Researcher: The target is a globin domain-containing protein from a Planctomycetaceae bacterium.

Target sequence: MDISASVPAIMSSKGCIIERFYDRMFAEHPELRRHFTNRDMRIQASMLTVALASVEAYYSHHFPATEHYLKVLGNRHFHEGVRPEDYPKFQTALLETLEDFFGDQWQPDLARQWKEALELAVQTMLEGYHKVYTM

Starting minibinder: MKEIKKKLKKMVKIMKEINSILDDPNSYYLESLEKAVEKGELFKEKLDMIDAYVYQVEKLKDFLDEKGQKKIDKIIKIAKELSELLKQ

Predicted complex (target, then binder):
């Protein structure tokens, strides 16, 4: 199973993976809760669900529109106080959550692809940190 | 050109319905296409965005309930029709 095939599997969990991700991230890094104060976590799960599809789409196809989306998302993170050093904490928690979800299907190639996709997405988001959003 | 604009407006309407179901107020693709419709910009330049959106929502389909899945099927059909018109 490659990264492209894994996205529908994630979506079939109906947000279960996303809930586990937030639980894991806040357990491992309680200080990150500051970015989610007064947030409806159902809305946050939906936003991350859309973002995960975009991460894979950019990795697999390099759509210019998806690149721009990630830069805009990065700019928003900057204005919301997300620091560059926060991203590795998100990435680790997400990869661990995916590993637990996929179990035996979490083969080395799938793990590598998700790691690379998240690294590319984070790099792209950081490029948007000081940009002015335009469309 | 008139038919392209009509289909794009219909696509935007369905995108709003999907975003409401997802509770995702930060839909970049919706904002970009709405601006293109308002400004009367060349829609052929938005083919990449339409392709990216279709790819992404097809992957999201299993996240949604049956009602949302029907909306995704509908928007994919409109997007394919729009892409064909824009390639002429």
């Amino acid at each position: 199973m490659d990264i492209s095939a894994s996205v529908p599997a994630i979506m079939s969990s109906k947000g279960c993976i996303i809930e586990r991700f937030y639980d894991r991230m806040f357990a491992e890094h309680p200080e990150l809760r500051r970015h989610f104060t007064n947030r409806d976590m159902r809305i946050q799960a939906s936003m991350l669900t859309v973002a995960l599809a975009s991460v894979e789409a950019y990795y697999s196809h390099h759509f210019p529109a998806t690149e721009h989306y990630l830069k805009v998302l990065g700019n928003r993170h900057f204005h919301e106080g997300v620091r560059p050093e926060d991203y590795p904490k998100f990435q680790t928690a997400l990869l661990e959550t995916l590993e637990d979800f996929f179990g035996d299907q979490w083969q080395p190639d799938l793990a590598r692809q998700w790691k690379e996709a998240l690294e590319l997405a984070v790099q792209t988001m950081l490029e948007g940190y000081h940009k002015v959003y335009t469309m | 050109m008139k038919e392209i604009k009509k289909k794009l407006k219909k696509m935007v309407k369905i995108m709003k319905e999907i975003n409401s179901i997802l509770d995702d107020p930060n839909s970049y693709y919706l904002e970009s296409l709405e601006k293109a419709v308002e400004k009367g910009e060349l829609f052929k330049e938005k083919l990449d965005m339409i392709d990216a959106y279709v790819y992404q929502v097809e992957k999201l389909k299993d996240f949604l309930d049956e009602k949302g899945q029907k909306k995704i099927d509908k928007i994919i059909k409109i997007a394919k029709e729009l892409s064909e018109l824009l390639k002429q």

Modeller: All the structures and binding outcomes we discuss are computed predictions rather than measurements.

Researcher: The first step makes Y28H, M49F and L64A in the binder. Tyr28 lies against the target's His68, Tyr69 and Met135, Met49 against its Ala65, and the Leu64 backbone hydrogen-bonds to its Lys14. What happens?

Modeller: Computed binding goes down sharply, so the starting design remains the current lead. His28 keeps only target Tyr69, Phe49 grazes Ala65, and Ala64 loses its bond. Binder Asp48 also releases target Pro64 and Ala65, so the damage may have several sources.

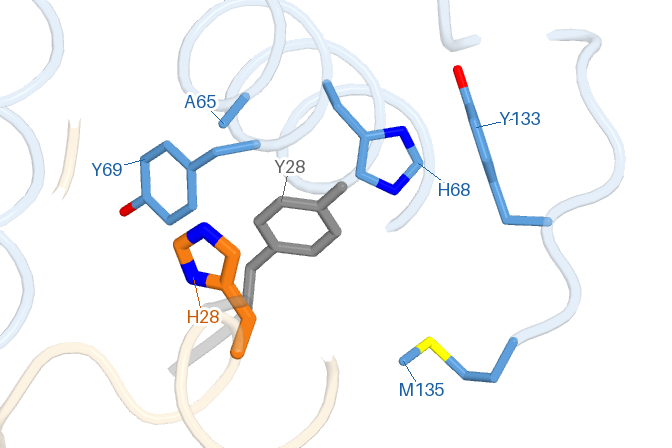
Y28H is shown near target His68, Tyr69 and Met135, with the old side chain gray, the new one orange and target residues blue. Here and below, any dashes link polar atoms that lie close in one sampled model; the text goes by what most predictions agree on, which may be fewer bonds.

Researcher: What about L22H and D48L? The Leu22 backbone bonds to target Ser46, while Asp48 touches target Pro64 and bonds to the Ala65 backbone.

Modeller: That is a large predicted loss, with no reliable placement of the binder. Leucine's side chain cannot replace aspartate's hydrogen bond, a plausible cause, though His22 may contribute.

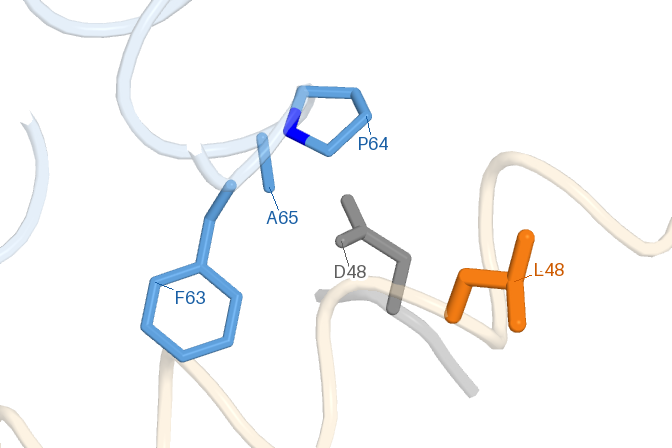
D48L is overlaid on the earlier pose beside target Phe63, Pro64 and Ala65.

Researcher: Next come D23N and F63Y. Asp23 forms a salt bridge with target Arg42, and the binder's Phe63 rests on target Met11, Lys14 and Thr49.

Modeller: The pair is predicted to be helpful and enters the current lead. Asn23 trades the salt bridge for contact with target Ile43, Tyr63 keeps the ring's partners, and binder Pro25 reaches target Val50. A neutral residue may let the loop settle better, but the added hydroxyl could matter too.

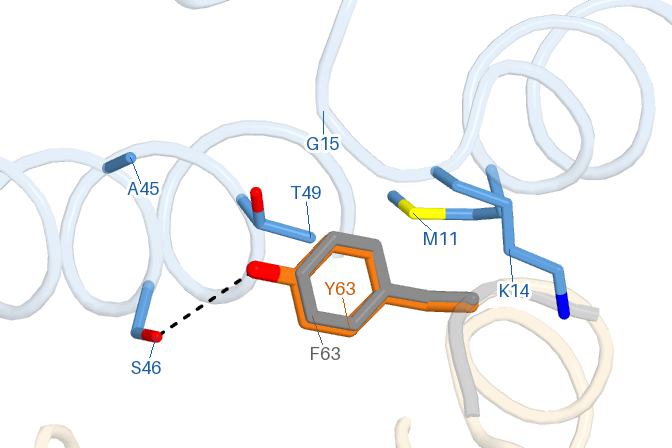
F63Y is shown with target Met11, Lys14, Gly15 and Thr49.

Researcher: And E31L with D62E? Glu31, on the second helix, has no steady partner. Asp62 touches target Met11 and Ser12, bonding to Ser12 and, through its backbone, to Lys14.

Modeller: Computed binding is about level, and neither is kept. Leu31 only brushes target Met135. The longer Glu62 loses the Ser12 bond but retains the packing and backbone bond, which may be enough.

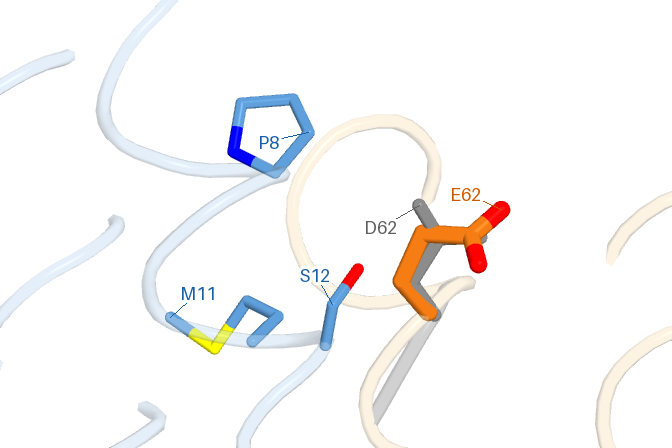
D62E appears beside target Pro8, Met11 and Ser12.

Researcher: How do N26Q, D48L and L64M fare? Loop residue Asn26 now leans on target Tyr69, Asp48 holds target Pro64 and Ala65, and Leu64 has its backbone bond to target Lys14.

Modeller: This is expected to be a much weaker binder, and its position is uncertain. Both variants containing D48L fare badly, which suggests the aspartate's hydrogen bond matters, although neither isolates it.

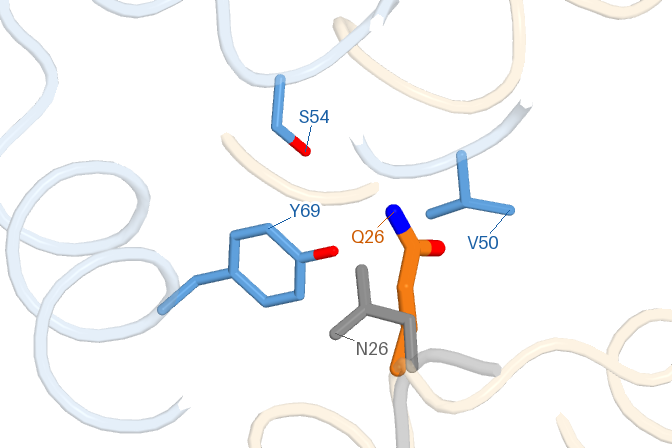
N26Q is overlaid on the earlier pose near target Val50, Ser54 and Tyr69.

Researcher: Take Y29F, A52M and Y55L. Tyr29 touches target Ala65, and Ala52 target Phe63. Tyr55, on the third helix, lies against target Glu56, Ala57, His61 and Phe63 and hydrogen-bonds to Glu56.

Modeller: They are predicted to be very harmful, leaving no trustworthy complex to inspect. Leucine lacks tyrosine's broad ring and hydroxyl, and methionine may crowd the space alanine fits.

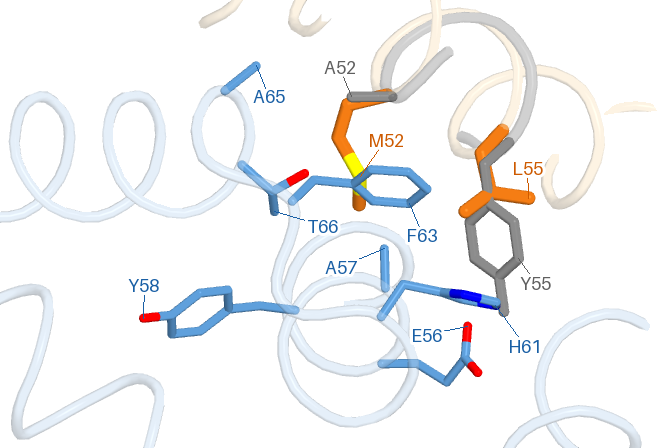
Y55L and A52M are overlaid on the earlier pose near target Glu56, His61 and Phe63.

Researcher: What of S27D, Q56I and D62S? Ser27 has no steady contact, Gln56 hydrogen-bonds to target Ser54, and Asp62 engages target Met11, Ser12 and Lys14.

Modeller: Computed binding goes up, and all three join the current lead. Ile56 nestles against target Ala53, Ser54 and Ala57. Ser62 keeps the bonds to target Ser12 and Lys14 and adds bonds to the Pro8 and Ser12 backbones, while Asp27 just grazes target Met135. Isoleucine probably suits the alanine-rich patch, and a short hydroxyl can donate a hydrogen bond to backbone carbonyls, but the credit cannot be divided.

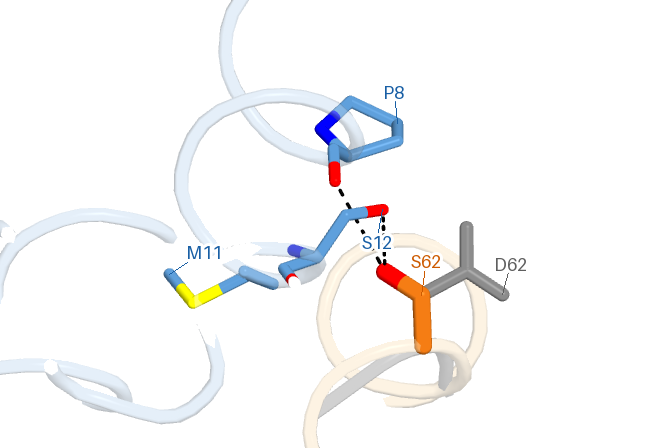
D62S is shown with target Pro8, Met11 and Ser12.

Researcher: Then D51E, A52N and Y55F? Asp51 skims target Phe63, Ala52 sits against it, and Tyr55 has its ring contacts and its bond to target Glu56.

Modeller: The predicted loss is large, and no dependable arrangement emerges. Phenylalanine keeps the ring but cannot bond to Glu56, while asparagine puts a polar group beside target Phe63. Either could be responsible.

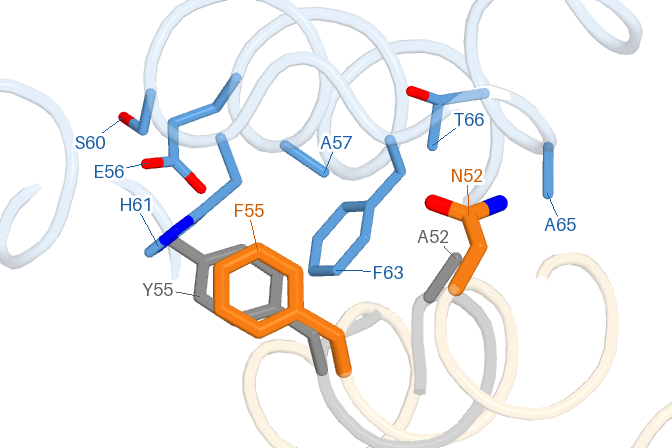
Y55F and A52N are overlaid on the earlier pose beside target Glu56, His61 and Phe63.

Researcher: Consider P25V and Y28F. Pro25 now touches target Met47, and Tyr28 covers target His68, Tyr69 and Met135.

Modeller: They are predicted to be harmless, but are not carried forward. Val25 moves to target Val50, Ala51 and Tyr69, while Phe28 keeps the ring's partners and adds Ala65. The ring at binder position 28 seems to matter more than its hydroxyl.

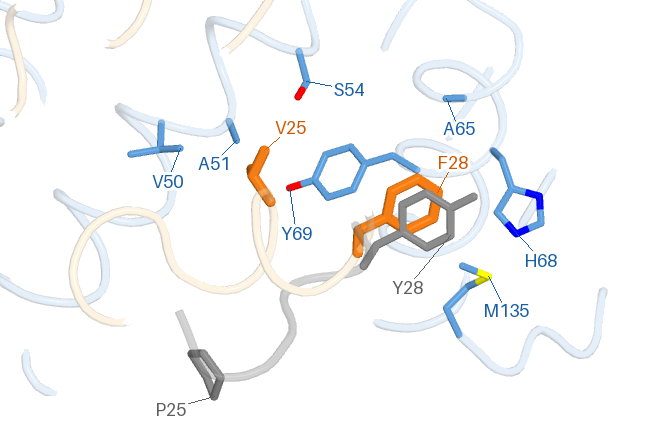
Y28F and P25V appear with target Val50, His68, Tyr69 and Met135.

Researcher: What about M49A, K59G and S62G? Met49 touches target Ala65. Lys59 bonds to target Ser4 and lies along Val7 and Pro8, and Ser62 bonds to target Pro8, Ser12 and Lys14.

Modeller: Computed binding goes down. Ala49 and Gly59 scarcely reach the target, and Gly62 keeps only the backbone bond to Lys14. Lost side-chain contacts are a likely cause, and glycines may also loosen the helix.

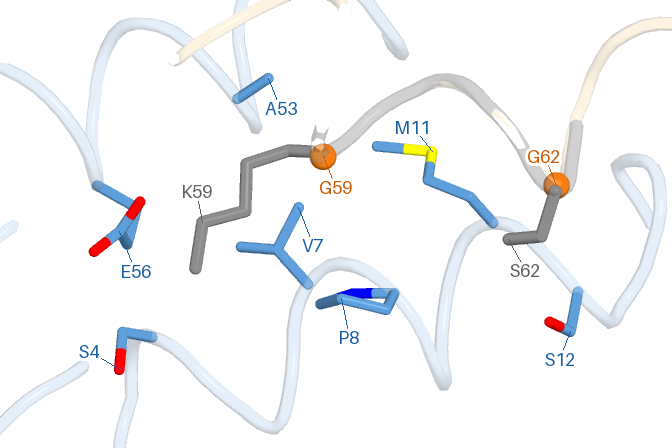
K59G and S62G are shown near target Ser4, Val7, Pro8 and Ser12.

Researcher: And L22V with L60I? Leu22 has its backbone bond to target Ser46, and Leu60 sits among target Met11, Thr49, Val50 and Ala53.

Modeller: Predicted binding hardly moves, so the current lead stands. Val22 keeps its bond and adds one to the target's Met47 backbone, while Ile60 retains only Met11 and Thr49. Both substitutions preserve hydrophobic character, which may explain the tolerance.

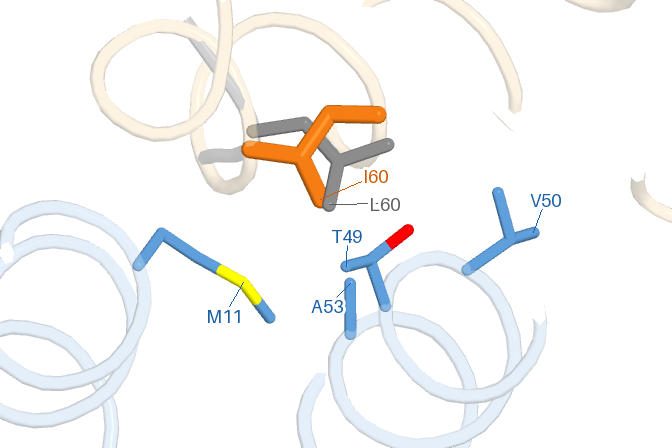
L60I is shown among target Met11, Thr49, Val50 and Ala53.

Researcher: The next step is I56P and Y63K. Ile56 contacts target Ala53, Ser54 and Ala57, and Tyr63 contacts target Met11, Lys14 and Thr49.

Modeller: A far weaker binder is expected. It shifts on the target, with Pro56 now meeting target His68 and Tyr133, and Lys63 finding no stable partner. Proline probably disrupts the third helix, and lysine replaces a packing ring with a positive charge near target Lys14.

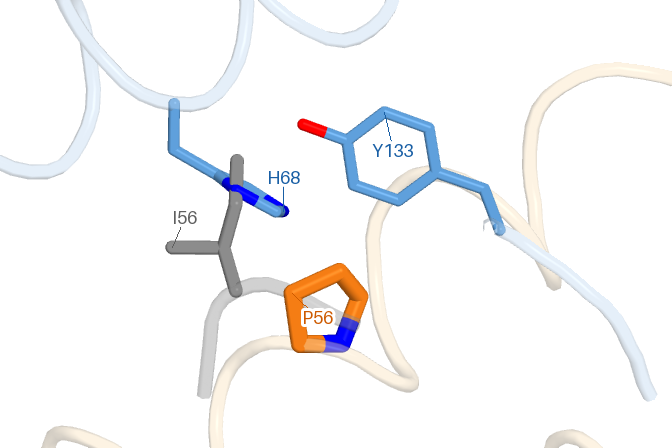
I56P is shown near target His68 and Tyr133, with the old binder overlaid on the new pose.

Researcher: How about E31I and K35Y? In the current lead, Glu31 and Lys35 both touch target Met135, and Lys35 bonds to its backbone.

Modeller: There is no clear predicted gain or loss, and neither is adopted. Ile31 still touches Met135, while Tyr35 loses the bond and barely reaches it. Those contacts at the target's chain end seem to contribute little.

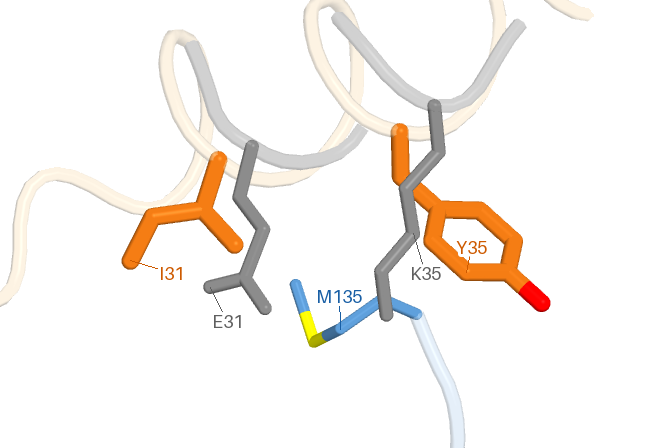
E31I and K35Y appear beside target Met135.

Researcher: And Y28N with Y55L? Tyr28 lies on target His68, Tyr69 and Met135, and Tyr55 on target Glu56, Ala57, His61 and Phe63.

Modeller: Computed binding drops steeply, and the binder cannot be placed with confidence. Removing both rings probably strips away broad packing surfaces, though their separate costs are unknown.

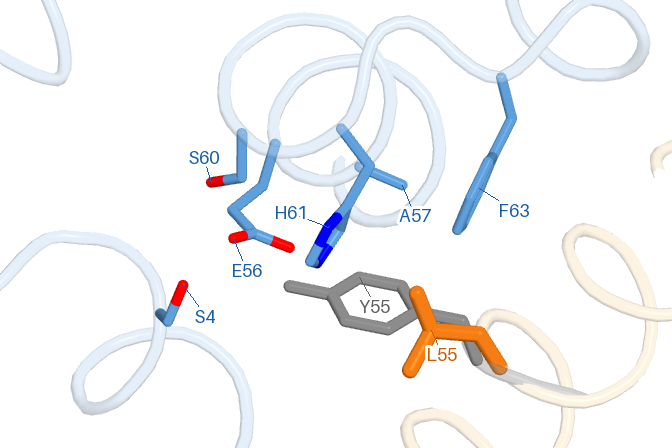
Y55L is shown with target Glu56, Ala57, His61 and Phe63.

Researcher: What do D24K and L60I do? Loop residue Asp24 only skims target Met47 and Val50, while Leu60 touches target Met11, Thr49, Val50 and Ala53.

Modeller: They give a predicted gain, and both enter the current lead. Lys24 lies along target Ser46, Met47 and Val50, and binder Tyr29 gains target Val50 and Ala65. Ile60 again keeps only Met11 and Thr49. Since L60I made little difference alongside L22V, Lys24 is the likelier contributor, perhaps because its long hydrocarbon stem covers a nonpolar patch.

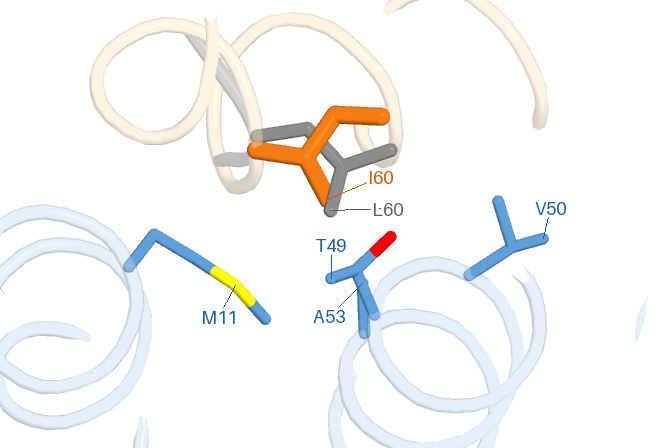
L60I appears with target Met11, Thr49, Val50 and Ala53.

Researcher: Take N23S, K35R and A52V. Asn23 touches target Ile43, Lys35 target Met135, and Ala52 target Phe63.

Modeller: The set is predicted to be harmful. Ser23 and Arg35 make only glancing contact, and although Val52 adds target Ala65, binder Lys24 loses target Met47 and Val50. A loosened loop or crowding by valine could explain it.

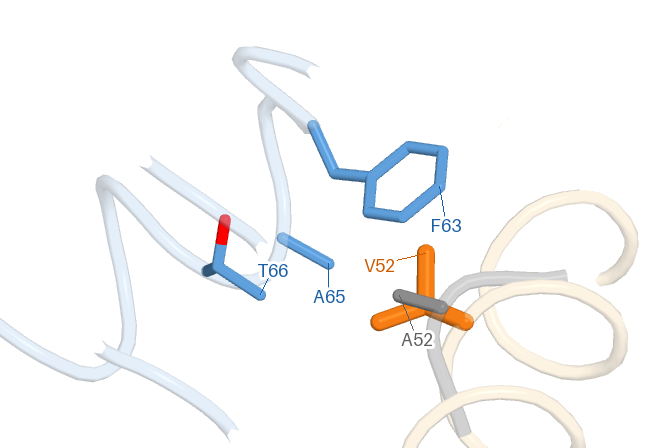
A52V is shown beside target Phe63, Ala65 and Thr66.

Researcher: What if A52V comes with S62Y? Ala52 rests on target Phe63, and Ser62 bonds to target Pro8, Ser12 and Lys14.

Modeller: This is expected to be a weaker binder. Val52 again adds target Ala65, but binder Asp48 loses its hold on Pro64 and Ala65. Tyr62 still touches Ser12, yet of its bonds only the one to Lys14 survives. Both positions may prefer small side chains.

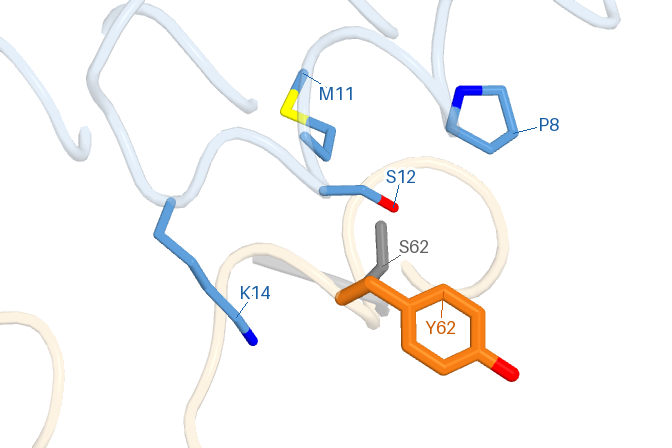
S62Y is shown near target Pro8, Met11, Ser12 and Lys14.

Researcher: And Y55R with I56L? Tyr55 now bonds to target Glu56 and His61 as well as packing there, and Ile56 touches target Ala53 and Ser54.

Modeller: That brings a large predicted loss, with no convincing bound position. Flexible, charged arginine probably cannot reproduce the fit of the tyrosine ring, although leucine's different shape may add to the cost.

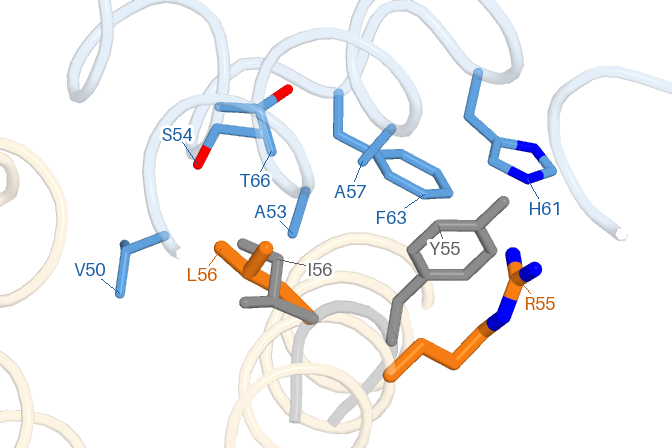
Y55R and I56L appear near target Ala53, Ser54, His61 and Phe63.

Researcher: What about K24R and I56F? Lys24 runs along target Ser46, Met47 and Val50, and Ile56 sits on target Ala53 and Ser54.

Modeller: Computed binding goes far down. Arg24 turns to bond with target Ser54 and touch Tyr69, while Phe56 meets target Val50 and Ala53. Binder Pro25, Tyr28 and Tyr29 all lose contacts, suggesting that the bulkier pair displaces its neighbors.

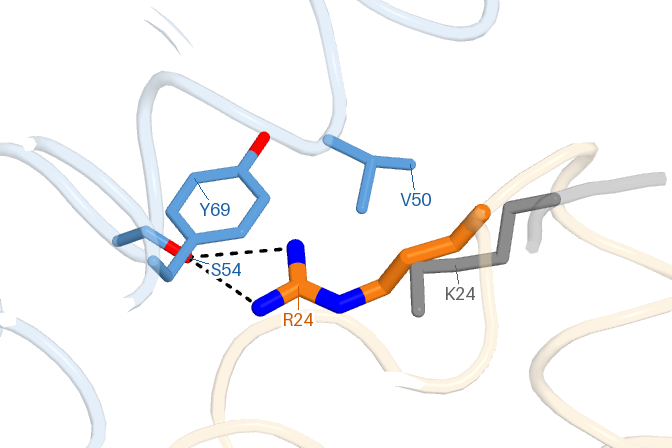
K24R is shown near target Val50, Ser54 and Tyr69, with the old binder overlaid on the new pose.

Researcher: Which design comes out best?

Modeller: The one carrying D23N, D24K, S27D, Q56I, L60I, D62S and F63Y. It is expected to be a much stronger binder than the starting design, and its interface is predicted with confidence.

Final sequence: MKEIKKKLKKMVKIMKEINSILNKPNDYYLESLEKAVEKGELFKEKLDMIDAYVYIVEKIKSYLDEKGQKKIDKIIKIAKELSELLKQ

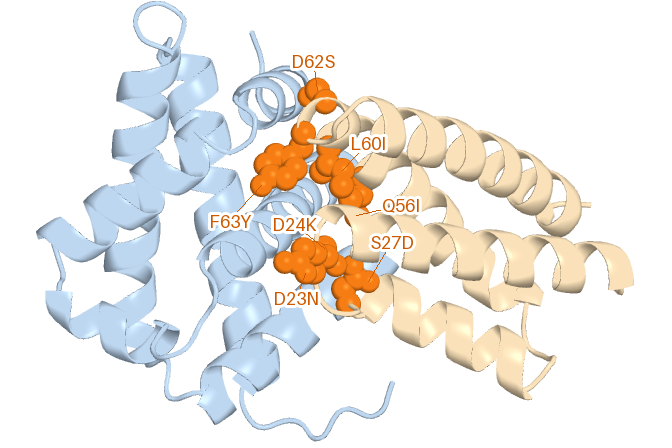
The whole final complex shows the target in pale blue and the binder in pale orange, with side chains that differ from the start as orange spheres.

Researcher: So what does this target want from a binder?

Modeller: The predictions favor a closely fitted third helix, though the substitutions come in groups, so individual preferences are inferred. That means Asp48 bonding to the target's Ala65 backbone, a small Ala52 against target Phe63, and Tyr55 offering a ring and hydroxyl to target Glu56 and His61. Further along, they favor isoleucine at binder position 56 over target Ala53 and Ser54, Lys59 reaching target Ser4, and leucine or isoleucine at 60 on target Met11. A small hydroxyl at 62 suits target Pro8 and Ser12, and an aromatic ring at 63 suits target Met11, Lys14 and Thr49.

Elsewhere in the binder, they favor Asn23 on target Ile43, Lys24 across target Met47 and Val50, and tyrosine or phenylalanine at 28 against target His68 and Tyr69. Binder positions 25, 31 and 35 appear more forgiving. The predictions argue against replacing the binder's Asp48 or Tyr55, adding bulk at 52 or large rings at 56 and 62, and putting proline or glycine into the third helix.